The binder, an antibody Fv, covers a surface of small ribosomal subunit protein uS8 where a loop rich in glycine and leucine lies beside aromatic strand residues, bordered by charged helices and loops. Every effect on binding described here comes from a calculation on a modelled structure, not from an experiment.

Target: MNITDPIADMLTRIRNANDTNKDVVNIPASNMKISIARILKEEGYIKDYKVIEKKPQNALRIYLKYSKNGEKVISGLKRISKPGLRVYVKKDEVPKVLGGLGIAVLSTSRGILTDKQARQEGIGGEVLCYVW

Starting design: VH: EVQLVQSGAEVKKPGSSVKVSCKASGGIERRSLTSWVRQAPGQGLEWMGGIVTGEGSINYAQKFQGRVTITADESTSTAYMELSSLRSEDTAVYYCARLTRLHGESTIWGQGTLVTVSS VL: NFMLTQPHSVSESPGKTVTISCTRSSGDDDITLVYWYQQRPGSAPTTVIYRSDNRASGVPDRFSGSIDSSSNSASLTISGLKTEDEADYYCQSLELLNTTDVFGGGTKLTVL

Structure prediction before any mutation:
Amino acid sequence: MNITDPIADMLTRIRNANDTNKDVVNIPASNMKISIARILKEEGYIKDYKVIEKKPQNALRIYLKYSKNGEKVISGLKRISKPGLRVYVKKDEVPKVLGGLGIAVLSTSRGILTDKQARQEGIGGEVLCYVW
Amino acid sequence: EVQLVQSGAEVKKPGSSVKVSCKASGGIERRSLTSWVRQAPGQGLEWMGGIVTGEGSINYAQKFQGRVTITADESTSTAYMELSSLRSEDTAVYYCARLTRLHGESTIWGQGTLVTVSS
Amino acid sequence: NFMLTQPHSVSESPGKTVTISCTRSSGDDDITLVYWYQQRPGSAPTTVIYRSDNRASGVPDRFSGSIDSSSNSASLTISGLKTEDEADYYCQSLELLNTTDVFGGGTKLTVL
């Protein structure tokens, strides 16, 4: 199947797996998705991720995280920049999600960064998604 | 177990300033938002502003912009709220409240600090 | 900037169920994370519901929170109402993209 927005597909797969209390979700891998997974792990939203070698396309395996009470650690996911309607921000327009309790994930000239990392670098970019 | 302990009650004259502290005991290891909320006698809760630790973002309610200063000292786990140019209508109980990003943690409220503004 | 509207007061008999609403005004975002606080006279607020539908530690099962995206509102429901539930109740929500924290005006619950 042709996927017109691979990032939106990733976010939807994560959301659906979380909503059904799955421990793991497998997603067709790409460098962009792997970079997003890295940020999700670094920010504490997922337990871990692994790239599984497989043909014709590698799989990105994401290990989902739940609190001791069984609550989803990821409360929400929102796709921002989409094919056909891209969203870019300047360095002084980098958004804060829930005042900084959440994150924005940006594609920048320095790679895939969080809103905090982009502000520290003094750069803007394309706002891929919000996570909270 | 985390508790928020605020500084004691204060009596102030109009035109002066007050600085209220809010210390977290037991530590907070993740990003958290410390909000300052006041309640005048017989009134509801009114948000004044907040600071996200680790991130450093500071935000003020428009009503208090220019009069309120919020800071934090992460080494002592203490947030501060300073309100200047005090008026009698600033008489209220001032609360700090902390929200965290982690699931399984509810908002933690300080005990409140009564600030009385009178001549 | 948005507002959260709560009824000023609600009353109900012991053993019955009461629902307190919290409706977000129009704005850039839908209602997201909602917190519910209980406040008794002379006391600091305490958390009843955090992150929309999670009970705080020590809060009885008869308290529940929910979100209705179609009406852009949150609800606190108290079943099996007891006289000790008589208090003021506040909802709170954070703005997703701004850092403004918003409280509802509060609801006085009377148990008759």

The prefixes H: and L: mark the binder's heavy and light chains, each numbered sequentially rather than by an antibody scheme. Unprefixed residues belong to the target. Each mutant is built on and compared with the running best, initially the starting design.

What does H:V52A/H:R101V/L:E95W do? H:Val52 touches Gly100, L:Glu95 grazes Leu98, and H:Arg101 in CDR-H3 salt-bridges Glu43 while lying against Tyr45 and Leu101.

Result: Predicted affinity is lower. H:Val101 reaches Leu98, Leu101 and Ser75 but cannot pair with Glu43, a plausible cost, though the other replacements may contribute.

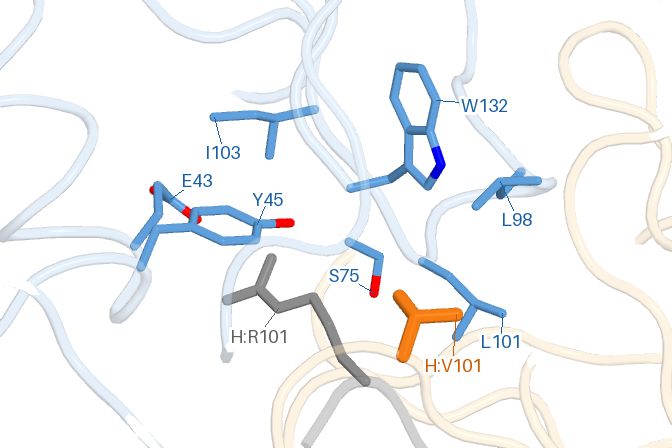
H:R101V near Glu43, Tyr45 and Leu101, with the old side chain gray, the new one orange and target residues blue. Here and below, any dashes link polar atoms that lie close in one sampled model; the text counts only contacts that most of the models share.

What if H:V52T alone puts a hydroxyl where valine meets Gly100?

Result: The modelled interaction stays about as strong. Threonine hydrogen-bonds to the Gly99 backbone, a gain perhaps offset by lost salt bridges to Glu43. Valine stays.

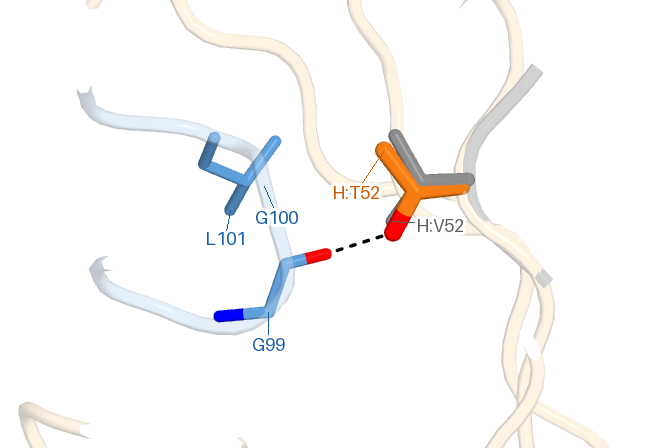
H:V52T beside Gly99, Gly100 and Leu101.

How does H:S57T/H:L99F/H:H103G fare? H:Ser57 hydrogen-bonds to Lys96, H:Leu99 brushes Leu101, and H:His103 skims Ser67 and Val73.

Result: Predicted affinity hardly changes, and the mutant is dropped. Threonine touches Lys96 without the hydrogen bond, while the other positions remain marginal, which may explain the indifference.

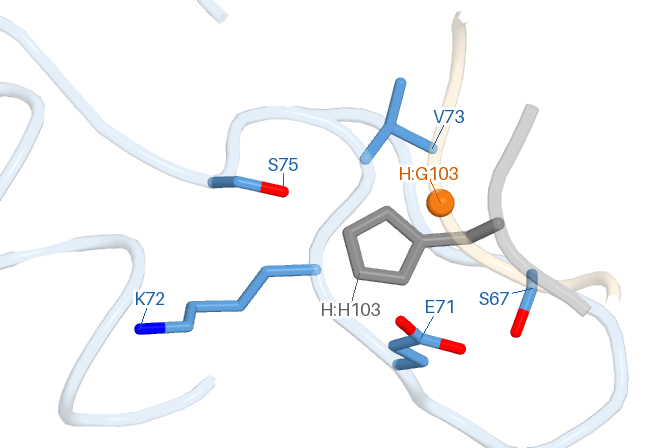
H:H103G near Ser67, Glu71 and Val73.

What follows from H:L33Y/L:T32V/L:L96I? H:Leu33 touches Leu101, and L:Thr32 has no steady partner. L:Leu96 in CDR-L3 lies against Val97, Leu98 and Trp132, pairing backbones with Leu98.

Result: This is expected to be a comparable binder and is not kept. H:Tyr33 still meets Leu101, L:Val32 reaches Trp132, and L:Ile96 contacts Tyr130 and Trp132. Loss of the H:Arg101 salt bridge may cancel any gain.

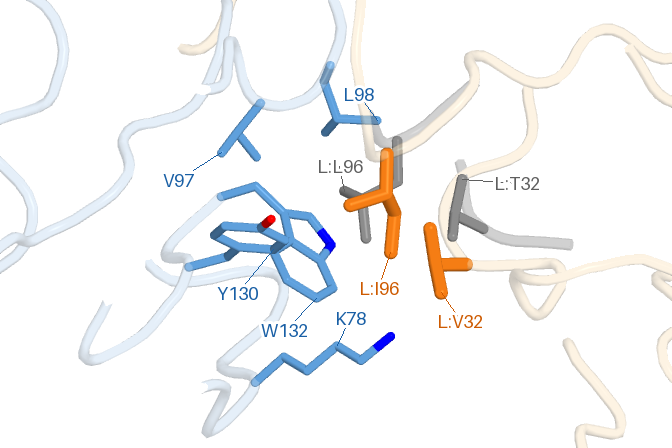
L:L96I/L:T32V near Leu98, Tyr130 and Trp132.

What about H:L102Y/L:L96I/L:N98S? H:Leu102 in CDR-H3 lacks a steady contact, L:Leu96 sits by Leu98 and Trp132, and L:Asn98 grazes Gly99.

Result: The mutant is predicted to strengthen binding and becomes the running best. H:Tyr102 hydrogen-bonds to the Glu43 backbone and covers Gly44 and Val73. L:Ile96 again meets Tyr130 and Trp132, while L:Ser98 stays peripheral. Tyrosine's ring and hydroxyl plausibly engage unused surface, but its contribution is not isolated.

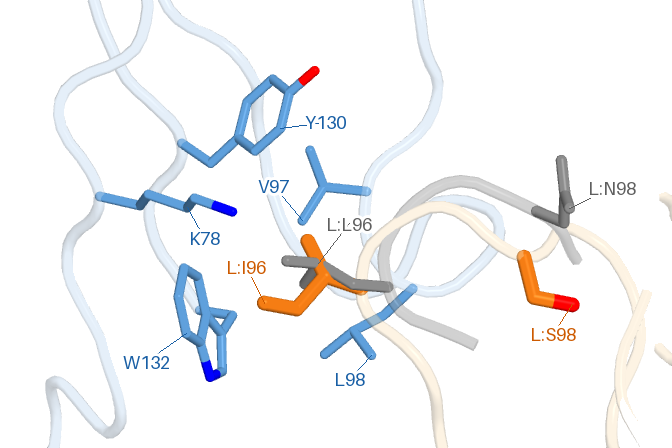
L:L96I/L:N98S near Val97, Leu98, Tyr130 and Trp132.

What does H:S57T do by itself, where the CDR-H2 serine now rests against Lys96?

Result: The modelled interaction gets weaker. Threonine keeps that contact, but H:Leu33 and H:Val52 lose Leu101, suggesting that the added methyl disturbs the neighbouring fit.

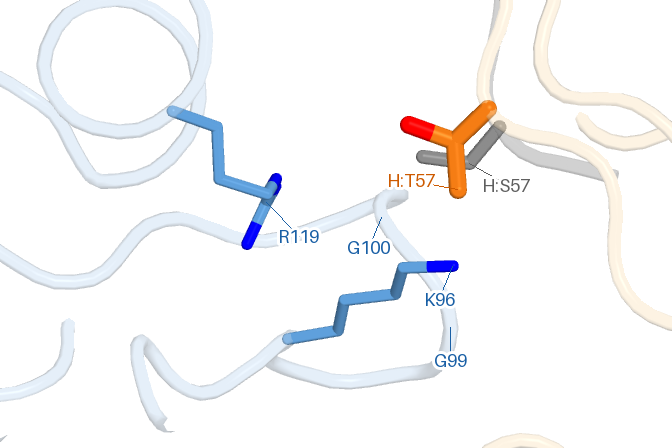
H:S57T beside Lys96, Gly99 and Gly100.

How does the interface respond to H:V52M/L:I96W/L:T99H? H:Val52 touches Gly100 and Leu101, L:Ile96 holds Leu98, Tyr130 and Trp132, and L:Thr99 meets Lys96.

Result: Predicted affinity is far lower. No reliable binding arrangement emerges, so new contacts cannot be assigned. Larger side chains may overcrowd already fitted sites.

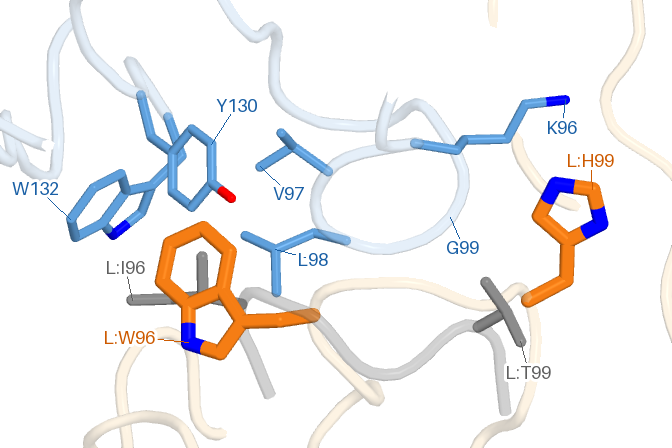
L:I96W/L:T99H with Lys96, Leu98, Tyr130 and Trp132.

What comes of H:S57T/H:T100G/H:H103A? H:Ser57 touches Lys96, H:Thr100 brushes Leu101, and H:His103 now hydrogen-bonds to Glu71.

Result: This is expected to be a slightly stronger binder and becomes the running best. H:Ala103 pairs backbones with Val73, and H:Thr57 hydrogen-bonds to Lys96 and touches Gly99. Since H:S57T alone is unfavorable, the smaller CDR-H3 residues probably help, perhaps by letting their loop settle closer.

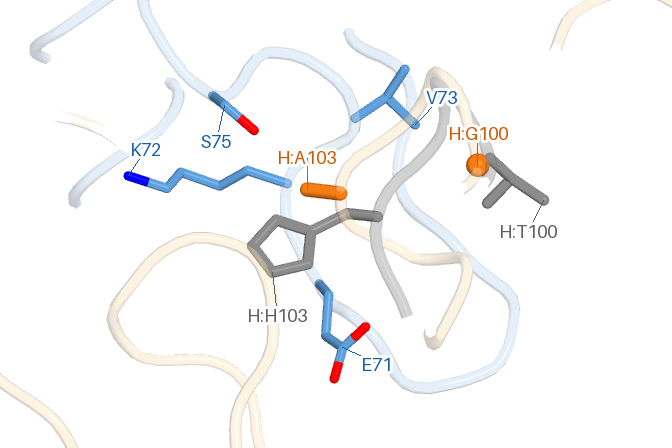
H:H103A/H:T100G near Glu71, Val73 and Ser75.

What happens when H:G54Y adds a ring to CDR-H2, where glycine scarcely reaches Lys116?

Result: The modelled interaction gets stronger, and the replacement is carried forward. The H:Tyr54 backbone hydrogen-bonds to Lys116, and H:Ala103 gains Ser75. Glycine makes the same bond in the starting design, so tyrosine may help by steadying the loop.

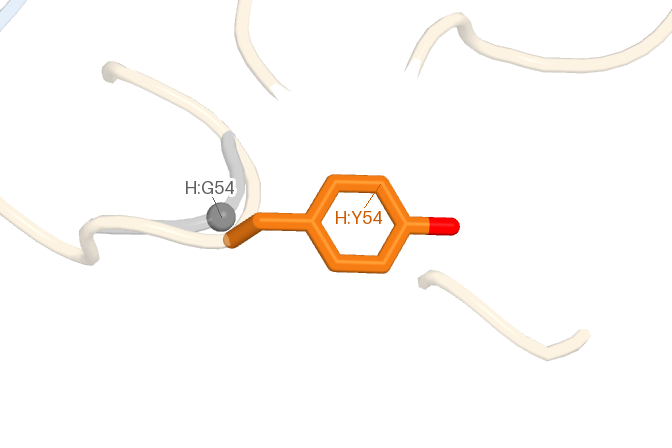
H:G54Y, with no target residue close enough to be drawn.

How does H:V52Y/H:N59L/H:A103I compare? H:Val52 contacts Gly100 and Leu101, H:Asn59 skims Gly99, and H:Ala103 sits against Val73 and Ser75.

Result: It is predicted to weaken binding greatly. H:Tyr52 bonds to the Gly100 backbone and H:Leu59 meets Lys96 and Gly99, but H:Ile103 trades the Val73 backbone bond for contact with Glu71 and Lys72. Links to Lys116, Arg119 and the Glu43 backbone also disappear, suggesting that the combined bulk displaces the heavy-chain loops.

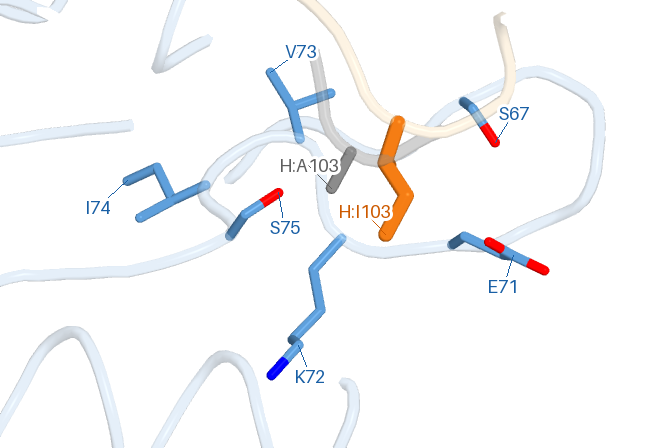
H:A103I near Glu71, Lys72, Val73 and Ser75.

What is the effect of H:E55A/L:D53N? H:Glu55 touches Gly100 and salt-bridges Arg119, while L:Asp53 in CDR-L2 has no lasting contact.

Result: Predicted affinity is higher, making this the running best. H:Ala55 keeps Gly100 but loses the salt bridge, and L:Asn53 remains unengaged. The contacts do not readily explain the gain. Removing negative charge may help, since H:Glu55 lies near Asp115 in the starting design, but neither replacement is tested alone.

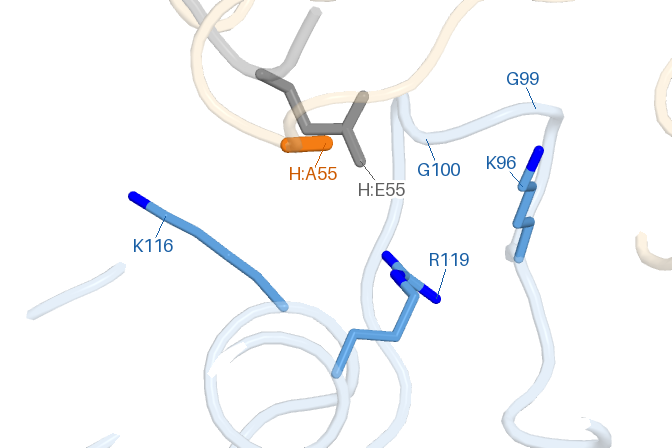
H:E55A near Gly100, Lys116 and Arg119.

What does L:N54H do where the CDR-L2 asparagine rests against Glu71?

Result: Predicted affinity is essentially unchanged, and asparagine stays. Histidine adds a hydrogen bond to Glu71, which may merely replace one to water.

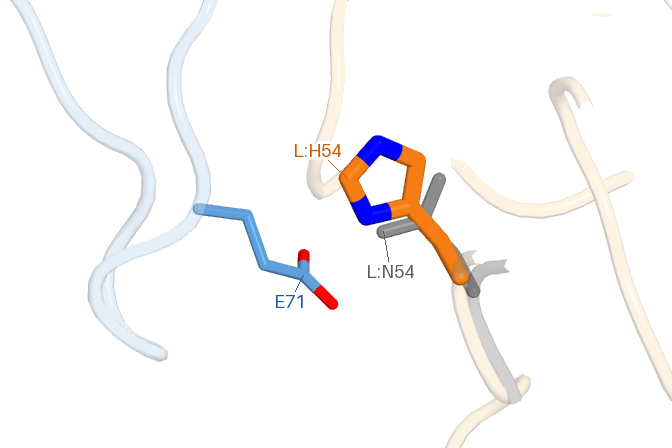
L:N54H beside Glu71.

Where does H:Y102I/L:T99D lead? H:Tyr102 bonds to the Glu43 backbone and covers Gly44, Tyr45 and Val73, while L:Thr99 grazes Lys96.

Result: This is expected to be a much weaker binder. Isoleucine retains Tyr45 and Val73 but loses Gly44 and the hydrogen bond, and L:Asp99 forms no salt bridge with Lys96. The missing tyrosine is a likely cause, though aspartate may share responsibility.

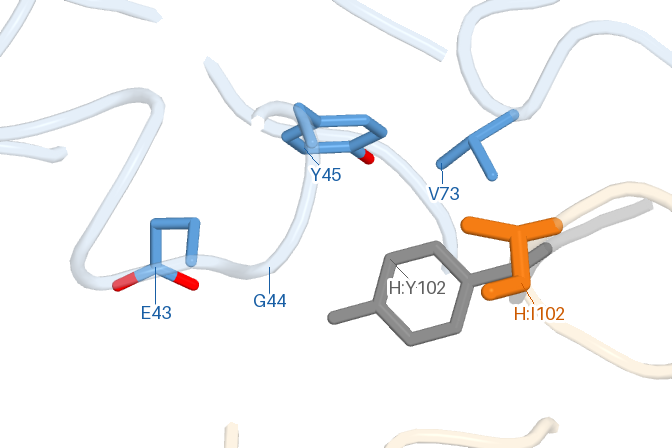
H:Y102I near Glu43, Gly44, Tyr45 and Val73.

What if H:R101Y replaces the arginine that salt-bridges Glu43, bonds to the Glu43 and Leu101 backbones and leans on Tyr45?

Result: The modelled interaction gets weaker. The binder shifts, with tyrosine hydrogen-bonding to Tyr45 and the Leu101 backbone and reaching Trp132. As with valine here, new contacts apparently cannot make up for the lost pairing with Glu43.

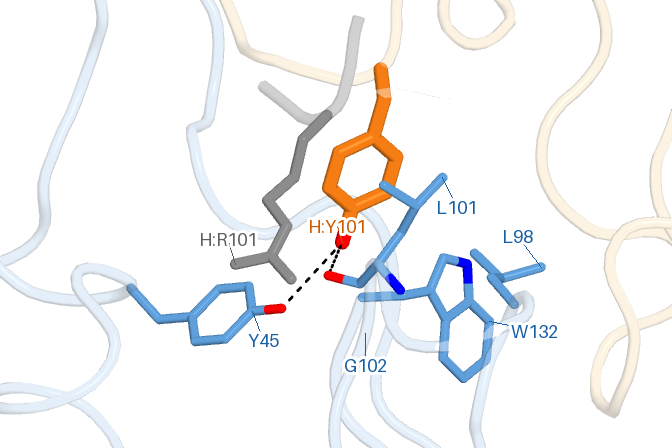
H:R101Y near Tyr45, Leu101 and Trp132, with the old binder laid onto the new pose.

How does H:S32V/H:Y54H/H:L99W turn out? H:Ser32 and H:Leu99 only brush Leu101, while H:Tyr54 now touches and hydrogen-bonds to Glu43 and Lys116.

Result: The mutant is predicted to weaken binding sharply. Histidine keeps only the backbone bond to Lys116, and valine and tryptophan still scarcely reach Leu101. Losing the tyrosine's side-chain contacts probably matters, though tryptophan might also strain CDR-H3.

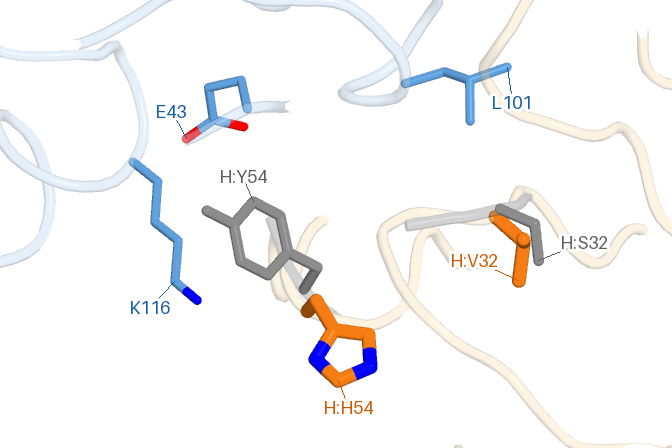
H:Y54H/H:S32V near Glu43, Leu101 and Lys116.

What happens when L:N54Y puts a larger ring where asparagine meets Glu71?

Result: The modelled interaction is about as strong, so the running best stands. Tyrosine keeps Glu71 and bonds to the Lys72 backbone. Together with the histidine result, this suggests a tolerant position where extra bonds add little.

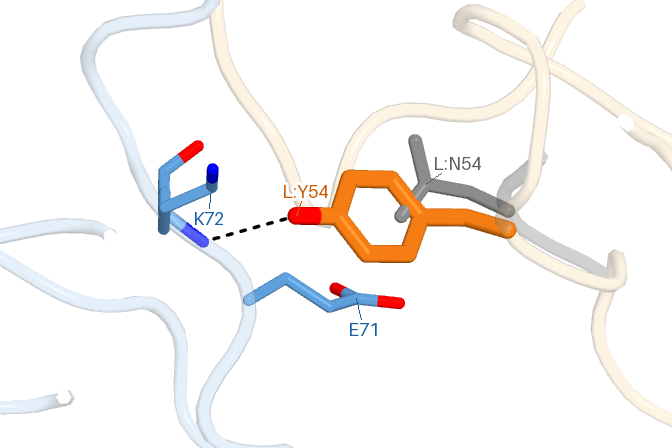
L:N54Y beside Glu71 and Lys72.

The overall best carries H:G54Y/H:E55A/H:S57T/H:T100G/H:L102Y/H:H103A and L:D53N/L:L96I/L:N98S. It is expected to be a far stronger binder than the starting design, and its interface is confidently modelled.

Final design: VH: EVQLVQSGAEVKKPGSSVKVSCKASGGIERRSLTSWVRQAPGQGLEWMGGIVTYAGTINYAQKFQGRVTITADESTSTAYMELSSLRSEDTAVYYCARLGRYAGESTIWGQGTLVTVSS VL: NFMLTQPHSVSESPGKTVTISCTRSSGDDDITLVYWYQQRPGSAPTTVIYRSNNRASGVPDRFSGSIDSSSNSASLTISGLKTEDEADYYCQSLEILSTTDVFGGGTKLTVL

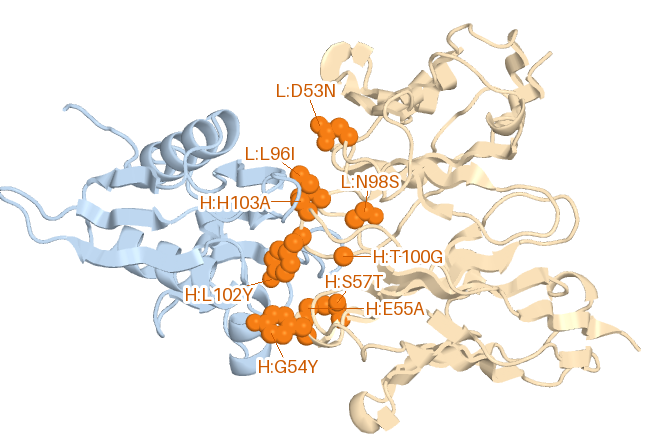
The whole final complex, with the target pale blue, the binder pale orange and side chains that differ from the start as orange spheres.

The predictions favor a binder that surrounds Glu43 with arginine at H:101 and tyrosines at H:54 and H:102, combining charge pairing, hydrogen bonds and broad ring contacts. Single replacements support H:Arg101 and H:Tyr54, whereas the case for H:Tyr102 rests on combined mutants. On the light chain, aliphatic residues at L:33, L:94, L:96 and L:97 cover the hydrophobic patch of Leu98, Tyr130 and Trp132, while polar L:Tyr50 and L:Arg51 bond to Glu71 and Ser75.

Compact side chains appear to suit H:52 and H:55, which face Gly100, and H:103, near Glu71 and Val73. The predictions disfavor combinations that add bulk at H:52 along with H:103 or L:96, and those that strip side-chain contacts from the Glu43 region. An extra polar contact is not enough by itself: new hydrogen bonds at L:54 leave predicted affinity level, and the salt bridge to Arg119 appears dispensable.